# Interface mutations in a nanobody directed at a DUF1064 protein

The starting design is a nanobody (VHH) set against the strands and neighbouring loops of its target, a DUF1064 domain-containing protein from Burkholderiaceae. The target sequence may represent a single domain. Nothing here is measured: structures and outcomes alike are computed predictions.

Target sequence: ERDRWIELSRQLAAGEISDLERQVVFVLAESVVIDGRKKPALRYIADFVYERDGNTVIEDVKGMVTREYRIKRHLMAVRGLQIVEIK

Starting design: QVQLQESGGGLVQAGGSLRLSCAASGTIFRINIMGWYRQAPGKQREWVAGILKNGKASYADFVKGRFTISRDNAKNTVFLQMNSLKPEDTAVYYCNRLRIPSPDEELPWGKGTQVTVSS

Backbone model:
Amino acid sequence: ERDRWIELSRQLAAGEISDLERQVVFVLAESVVIDGRKKPALRYIADFVYERDGNTVIEDVKGMVTREYRIKRHLMAVRGLQIVEIK
Amino acid sequence: QVQLQESGGGLVQAGGSLRLSCAASGTIFRINIMGWYRQAPGKQREWVAGILKNGKASYADFVKGRFTISRDNAKNTVFLQMNSLKPEDTAVYYCNRLRIPSPDEELPWGKGTQVTVSS
């Protein structure tokens, strides 16, 4: 993640991308009560989001693809949000 | 302070059309990803459509082909054109952004705009 941050920061400074943000939260499901207990909203946290050539890019820097991540990736895709995976 | 103001709802007969508007106040509308949601009585709020900063749109399967989301970044406004409305589209419609600022607290929802489709 740090190496990718450095590279994206260089691209931002060079004007190649814009609106660079990190640790960007997407809500995949609202909070809900289960067995009388409120469970928090289901969230996906992208490592980076930025604009390039008029397109929004959502990046995730992954060492391992977990089962949890695969579920969240699926839910993001349902909403038309494609994740660029950086290994 | 950011406020979201939904409008354009109403009562229509099945097959009719409505155009919803969402005005965002404050400085953060340049923020990138907006969405429409709906909540019918006794159901959880569900995502309906989303739109990126560049205008690329996505839709839930149950409304694809009938609804069109669009945005006017200069006016900080998002729209939902709703055609071929069905009674099952009856709900309160809300706009919000998909992104949550830190800390991880729920964002305030607007009051929404009621859409009622009679058969």
């Amino acid at each position: 993640e740090r190496d990718r941050w450095i590279e994206l920061s260089r691209q931002l400074a060079a004007g190649e991308i814009s609106d660079l943000e990190r640790q960007v939260v997407f809500v995949l499901a609202e909070s809900v009560v289960i067995d009388g207990r409120k469970k928090p909203a289901l969230r996906y946290i992208a490592d980076f989001v930025y604009e390039r050539d008029g397109n929004t890019v959502i990046e995730d820097v992954k060492g391992m693809v977990t089962r949890e991540y695969r579920i969240k990736r699926h839910l993001m895709a349902v909403r038309g949000l494609q994740i660029v995976e950086i290994k | 302070q950011v406020q979201l103001q939904e409008s354009g709802g109403g009562l229509v007969q099945a097959g009719g059309s409505l155009r919803l508007s969402c005005a965002a106040s404050g400085t953060i509308f340049r923020i990138n990803i907006m969405g429409w949601y709906r909540q019918a009585p006794g159901k959880q709020r569900e995502w309906v459509a989303g739109i990126l900063k560049n205008g690329k749109a996505s839709y839930a399967d149950f409304v694809k082909g009938r609804f069109t989301i669009s945005r006017d970044n200069a006016k900080n406004t998002v729209f939902l054109q709703m055609n071929s409305l069905k009674p099952e589209d009856t709900a309160v419609y809300y706009c919000n952004r998909l992104r949550i600022p830190s800390p991880d607290e729920e964002l305030p929802w607007g009051k929404g705009t009621q859409v009622t489709v009679s058969s």

Residues are numbered sequentially along each chain, without an antibody numbering scheme. In the binder's CDR3, Ile100 forms a backbone-to-backbone hydrogen bond with target Val25 and rests against target Val25 and Val27, while Arg99 forms a salt bridge with target Glu21 and touches target Val24. In CDR1, Ile33 lies against target Phe26 and Arg30 pairs with target Asp19. In CDR2, Lys53 also pairs with target Asp19, Asn54 hydrogen-bonds to target Gly54 and Asn55, and Ser58 to the backbone of target Arg79. From the framework, Gln44 meets target Val32 and Trp47 meets target Arg79.

Each trial mutates the binder and is compared with the template, the best design up to that point.

## Trial 1: I100Y

I100Y scores about level with the template and is not adopted. Like isoleucine, the tyrosine contacts target Val25 and Val27 and keeps the backbone bond to Val25. Binder Arg99 gains a contact with target Phe26, but the aromatic ring itself finds no new partner.

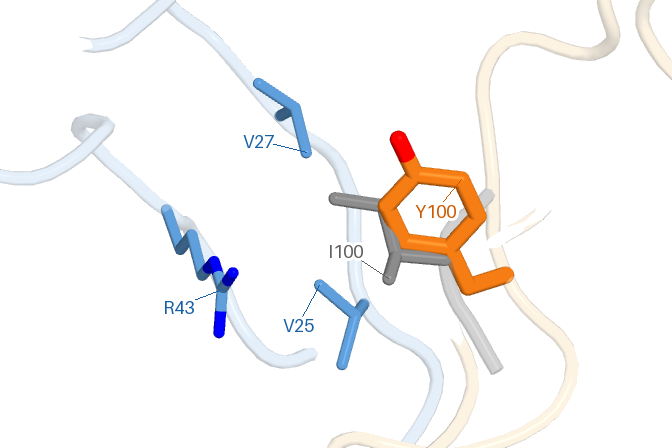
I100Y beside target Val25, Val27 and Arg43, with the old side chain in gray, the new one in orange and target residues in blue. Each close-up shows one of several predicted models, with close polar atoms joined by dashes; the description keeps to bonds found in a majority of the models.

## Trial 2: S58G and I100P

Together, S58G and I100P give a poorer predicted binder, and both are discarded. The variant cannot be placed reliably on the target. Glycine lacks the hydroxyl with which binder Ser58 can bond to target Arg79, while proline has no amide hydrogen and may disrupt backbone pairing with target Val25. Either change could be responsible.

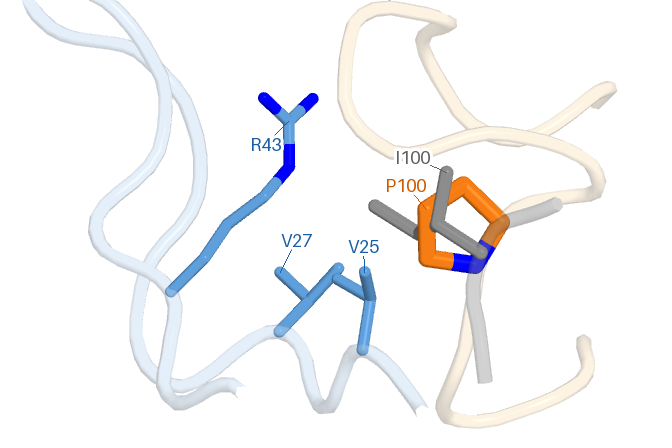
I100P with target Val25, Val27 and Arg43.

## Trial 3: I100V and E106Y

Combining I100V with E106Y leaves predicted binding about the same, so the template stands. The shorter valine keeps the backbone bond and packing with target Val25 but no longer reaches target Val27. Neither glutamate nor tyrosine at binder position 106 engages the target consistently.

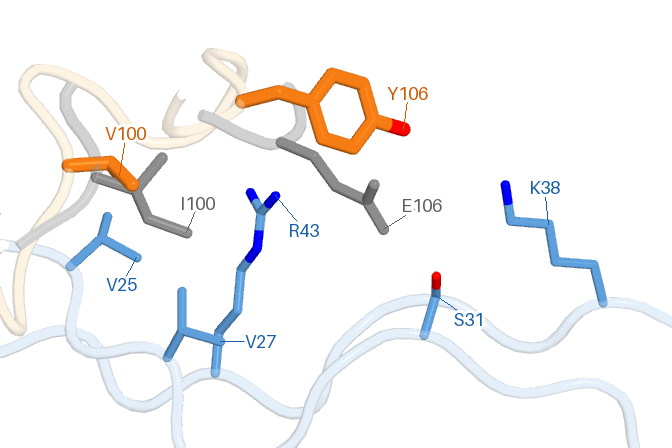
I100V and E106Y with target Val25, Val27, Ser31, Lys38 and Arg43.

## Trial 4: L52Y

L52Y underperforms in silico and is dropped. Binder Leu52 only grazes target Thr56 and Leu81, yet with tyrosine there the complex has no dependable modelled arrangement. The ring may be too bulky for this edge of the interface.

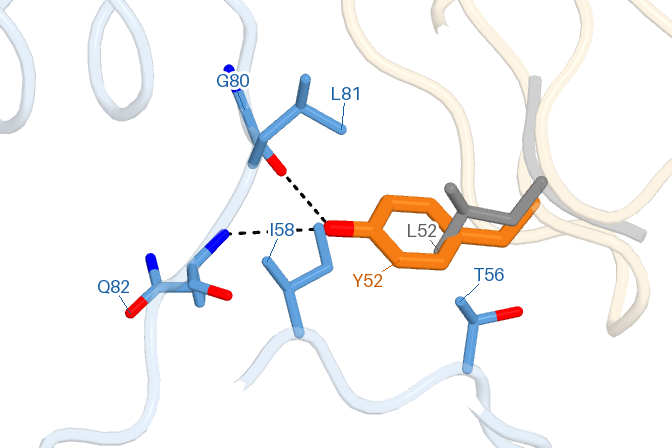
L52Y with target Thr56, Ile58, Gly80, Leu81 and Gln82.

## Trial 5: L52T

With L52T the design ties with the template, which is retained. Threonine still brushes target Thr56 but loses leucine's faint contact with target Leu81, and binder Arg99 picks up target Phe26. Tolerance of a smaller, more polar residue suggests that the leucine contributes little.

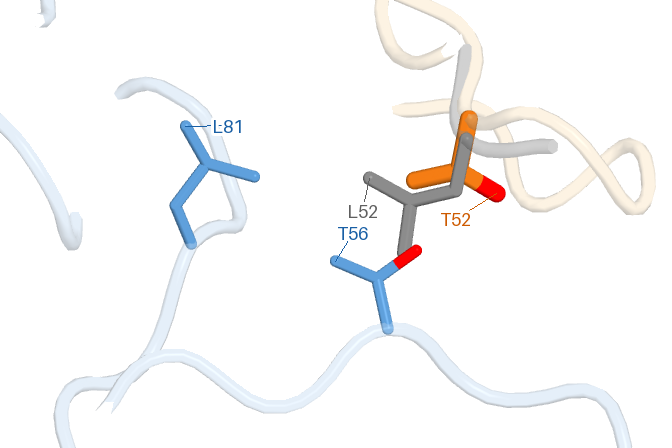
L52T with target Thr56 and Leu81.

## Trial 6: I31T

I31T is predicted to bind better, and the variant becomes the template. Neither the old nor the new side chain holds a consistent target contact, so local contacts do not explain the gain. The effect may be indirect: binder Arg45 now lies against target Glu30 and forms a salt bridge with it, and binder Arg99 reaches target Phe26.

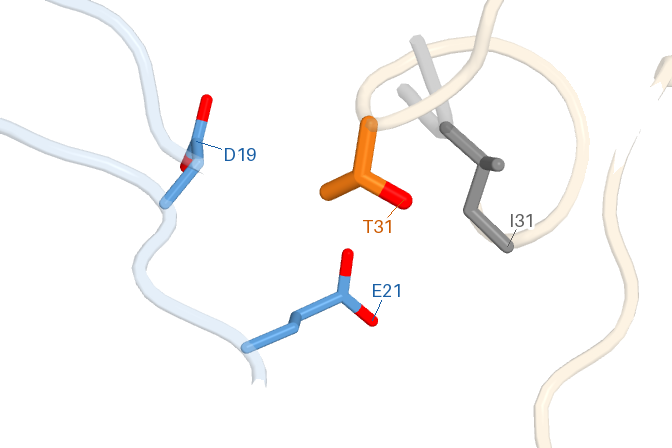
I31T with target Asp19 and Glu21.

## Trial 7: L52V

L52V makes little difference in silico and is not kept. Valine, like leucine, skims target Thr56 and Leu81. Binder Asn32 gains a hydrogen bond to target Glu51, which may offset two losses: the salt bridge from binder Lys53 to target Asp19 and the bond from the binder's Pro103 backbone to target Arg43.

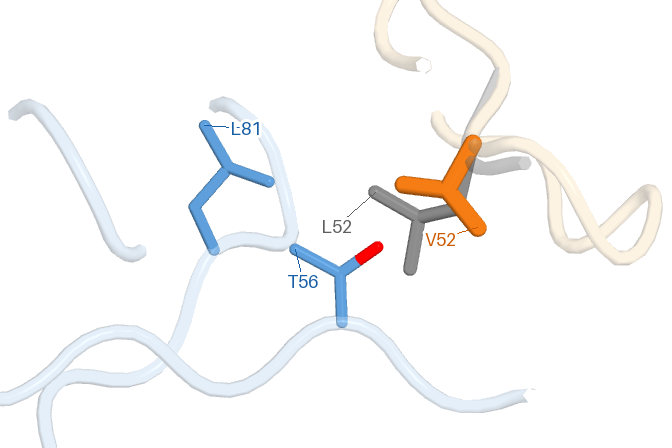
L52V with target Thr56 and Leu81.

## Trial 8: P103W and L107I

The pair P103W and L107I scores below the template and is set aside. In the template, Pro103 sits against target Val25 and hydrogen-bonds through its backbone to target Arg43, while Leu107 covers target Val27. Neither replacement maintains a target contact. Both are nonpolar, so shape appears to matter along this strand, although the two effects cannot be separated.

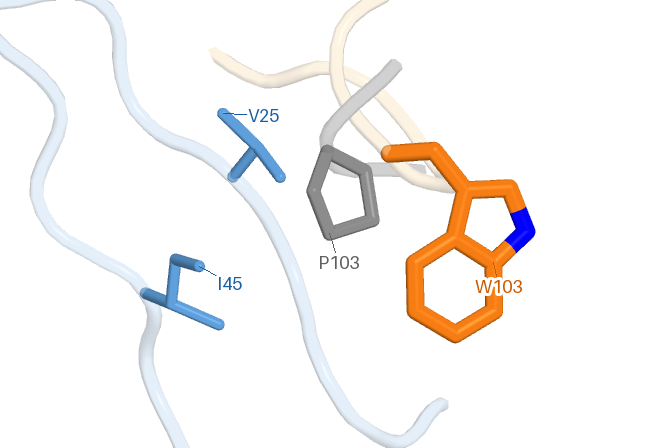
P103W with target Val25 and Ile45.

## Trial 9: T31N and R99A

T31N with R99A outperforms the template in silico, and both are carried forward. Binder Asn31 contacts target Glu21 and Val49, where threonine had no regular partner. Binder Ala99 keeps target Phe26 but gives up target Val24 and the salt bridge to Glu21. Binder Arg30 takes over that salt bridge and also leans on target Asp19. Removing the long arginine may let CDR1 settle closer, but this trial alone cannot apportion the credit.

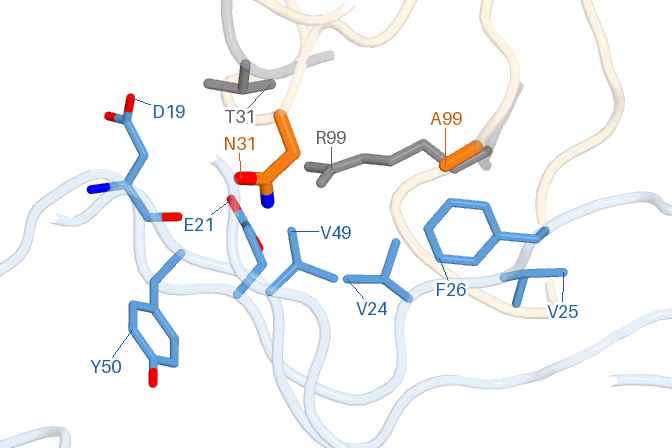
R99A and T31N with target Asp19, Glu21, Val24, Phe26 and Val49.

## Trial 10: S102N

S102N is predicted to bind worse, so serine stays. Binder Ser102 lightly touches target Gln23 and Val25, whereas asparagine makes no lasting contact. Packing is also lost between binder Arg30 and target Asp19, binder Asn31 and target Val49, and binder Ile100 and target Val25. The small serine may support a loop shape on which these contacts depend.

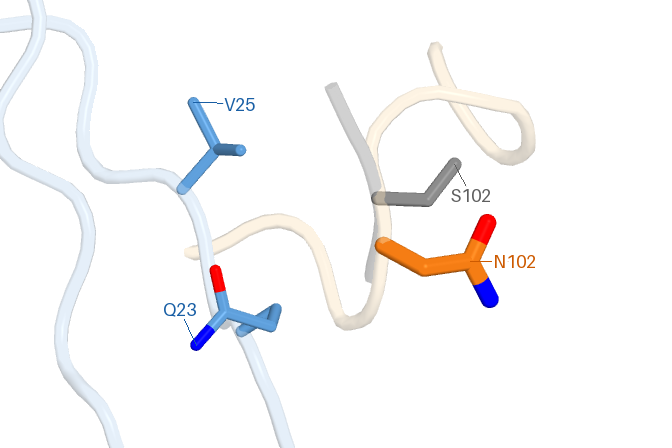
S102N with target Gln23 and Val25.

## Trial 11: I100G

I100G yields a poorer predicted binder and is not adopted. The backbone bond to target Val25 survives, but the side-chain packing against it disappears. The bond alone therefore seems insufficient, and glycine's flexibility may add to the cost.

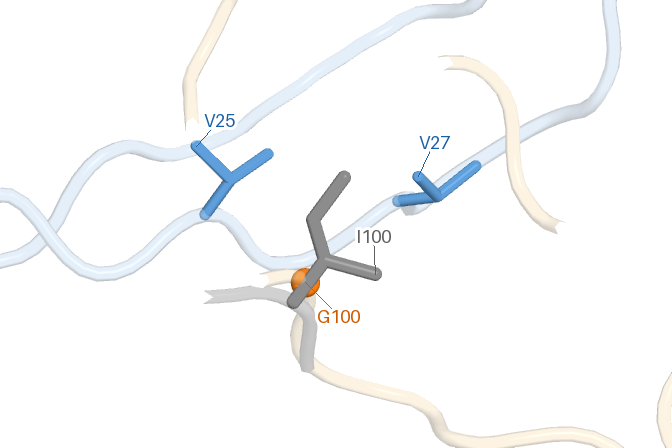
I100G with target Val25 and Val27.

## Trial 12: A99F

A99F scores below the template, which keeps its alanine. Phenylalanine retains target Phe26 and adds target Val24, and binder Ile33 gains target Thr56. However, binder Asn31 loses target Val49 and binder Trp109 loses target Glu30. A bulky residue here seems to buy local contact at the expense of fit elsewhere.

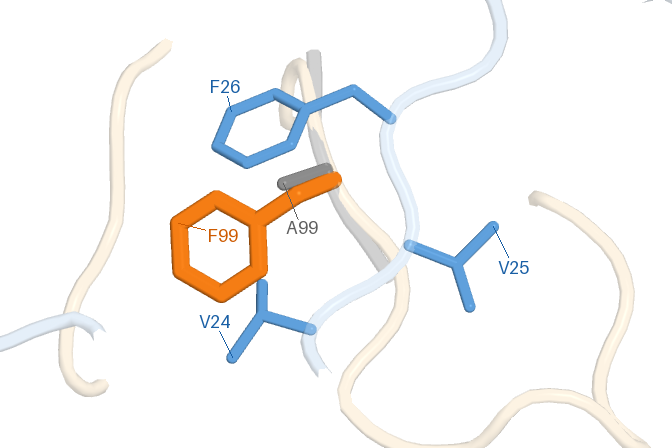
A99F with target Val24, Val25 and Phe26.

## Trial 13: N54Y

Predicted binding is essentially unchanged by N54Y, and the template stands. Binder Asn54 hydrogen-bonds to target Asn55 and the backbone of target Gly54; tyrosine instead lies against target Glu51 and Gly54. Trading polar bonds for packing appears roughly neutral at this turn.

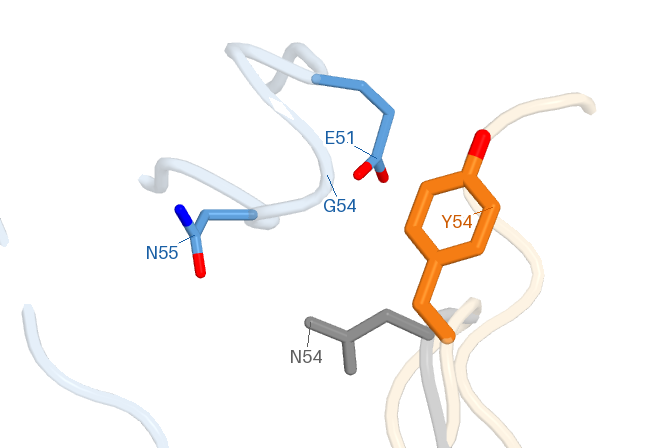
N54Y with target Glu51, Gly54 and Asn55.

## Trial 14: I33D

I33D is predicted to bind far worse and is discarded. Binder Ile33 nestles against target Phe26 and Leu81, whereas the aspartate variant has no trustworthy placement. The likely cause is the cost of burying a charge against two nonpolar side chains, along with the lost hydrophobic contact.

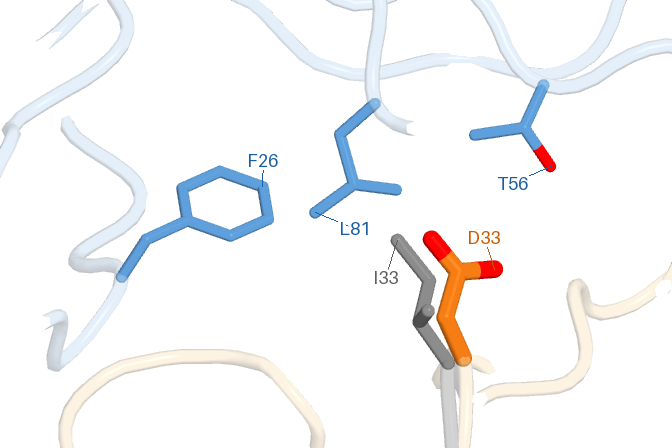
I33D, laid onto the template's pose, with target Phe26, Thr56 and Leu81.

## Trial 15: N31T

N31T scores above the template and is carried forward. Threonine keeps asparagine's contact with target Val49 and exchanges target Glu21 for Val24; its methyl group plausibly suits the two valines better than an amide does. The gain comes despite lost hydrogen bonds from binder Asn54 to target Asn55 and from binder Ser58 to target Arg79. This variant differs from the trial 6 design only by R99A, so the successive gains also indicate that Ala99 is beneficial alongside Thr31.

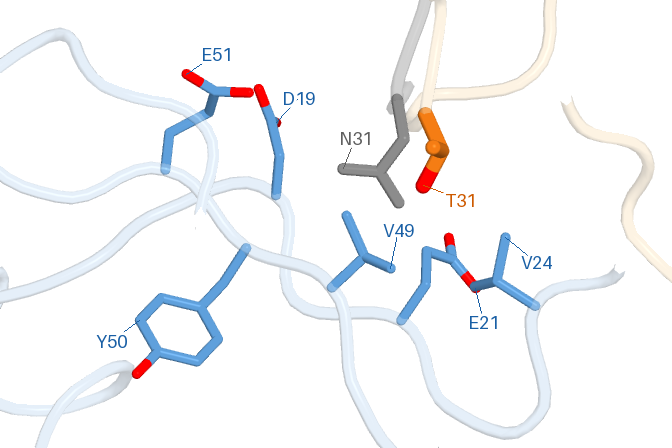
N31T with target Asp19, Glu21, Val24, Val49, Tyr50 and Glu51.

## Trial 16: N54S and I100G

N54S plus I100G scores far below the template, and neither is kept. Binder Ser54 loses the hydrogen bond to target Gly54 and scarcely reaches it, while binder Gly100 again retains only the backbone bond to target Val25. Regained contacts, from binder Lys53 to target Glu51 and binder Ser58 to target Arg79, do not compensate. I100G is unfavorable alone in trial 11, but the template has since changed, so the larger drop cannot be assigned to N54S.

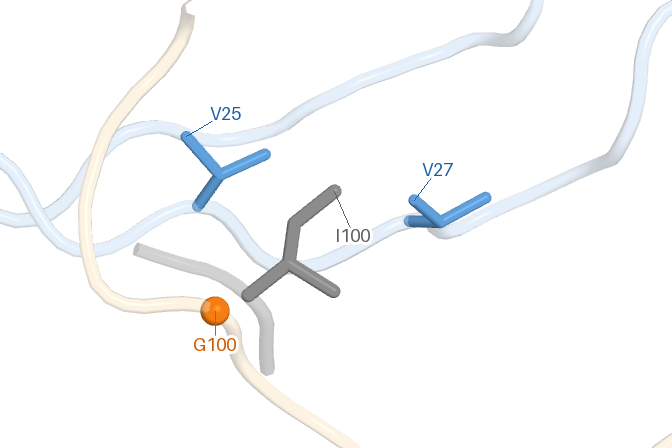
I100G with target Val25 and Val27.

## Final design and what the target favors

The best design is that of trial 15, which carries I31T and R99A relative to the start. It is predicted to bind far better than the starting design, with moderate confidence in the modelled interface.

Final design: QVQLQESGGGLVQAGGSLRLSCAASGTIFRTNIMGWYRQAPGKQREWVAGILKNGKASYADFVKGRFTISRDNAKNTVFLQMNSLKPEDTAVYYCNRLAIPSPDEELPWGKGTQVTVSS

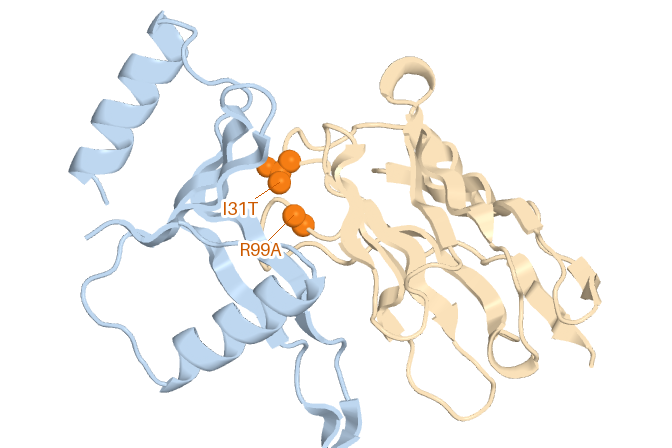
The whole final complex, with the target in pale blue, the binder in pale orange and side chains that differ from the start as orange spheres.

The predictions favor a binder that follows the target's nonpolar strand from Val24 to Val27. Binder Leu98 and Ile100 pair backbones with target Val27 and Val25, respectively, while binder Ile100, Pro103 and Leu107 cover those valines. Binder position 100 needs a side chain that can pack: isoleucine and tyrosine serve, as does valine when tried with E106Y. Against target Phe26, the preferred binder residues are a hydrophobic Ile33 and a small Ala99, with Thr31 nearby meeting target Val24 and Val49.

Around this core, binder Arg30, Arg45 and Lys53 supply positive charge to target Glu21, Glu30 and Asp19, respectively, although no trial mutates them. Binder position 52 tolerates threonine or valine, and position 54 tolerates tyrosine.

In the binder, the predictions disfavor aspartate at 33, tyrosine at 52, bulk at 99, glycine at 100 and asparagine at 102, as well as the pairs S58G with I100P and P103W with L107I.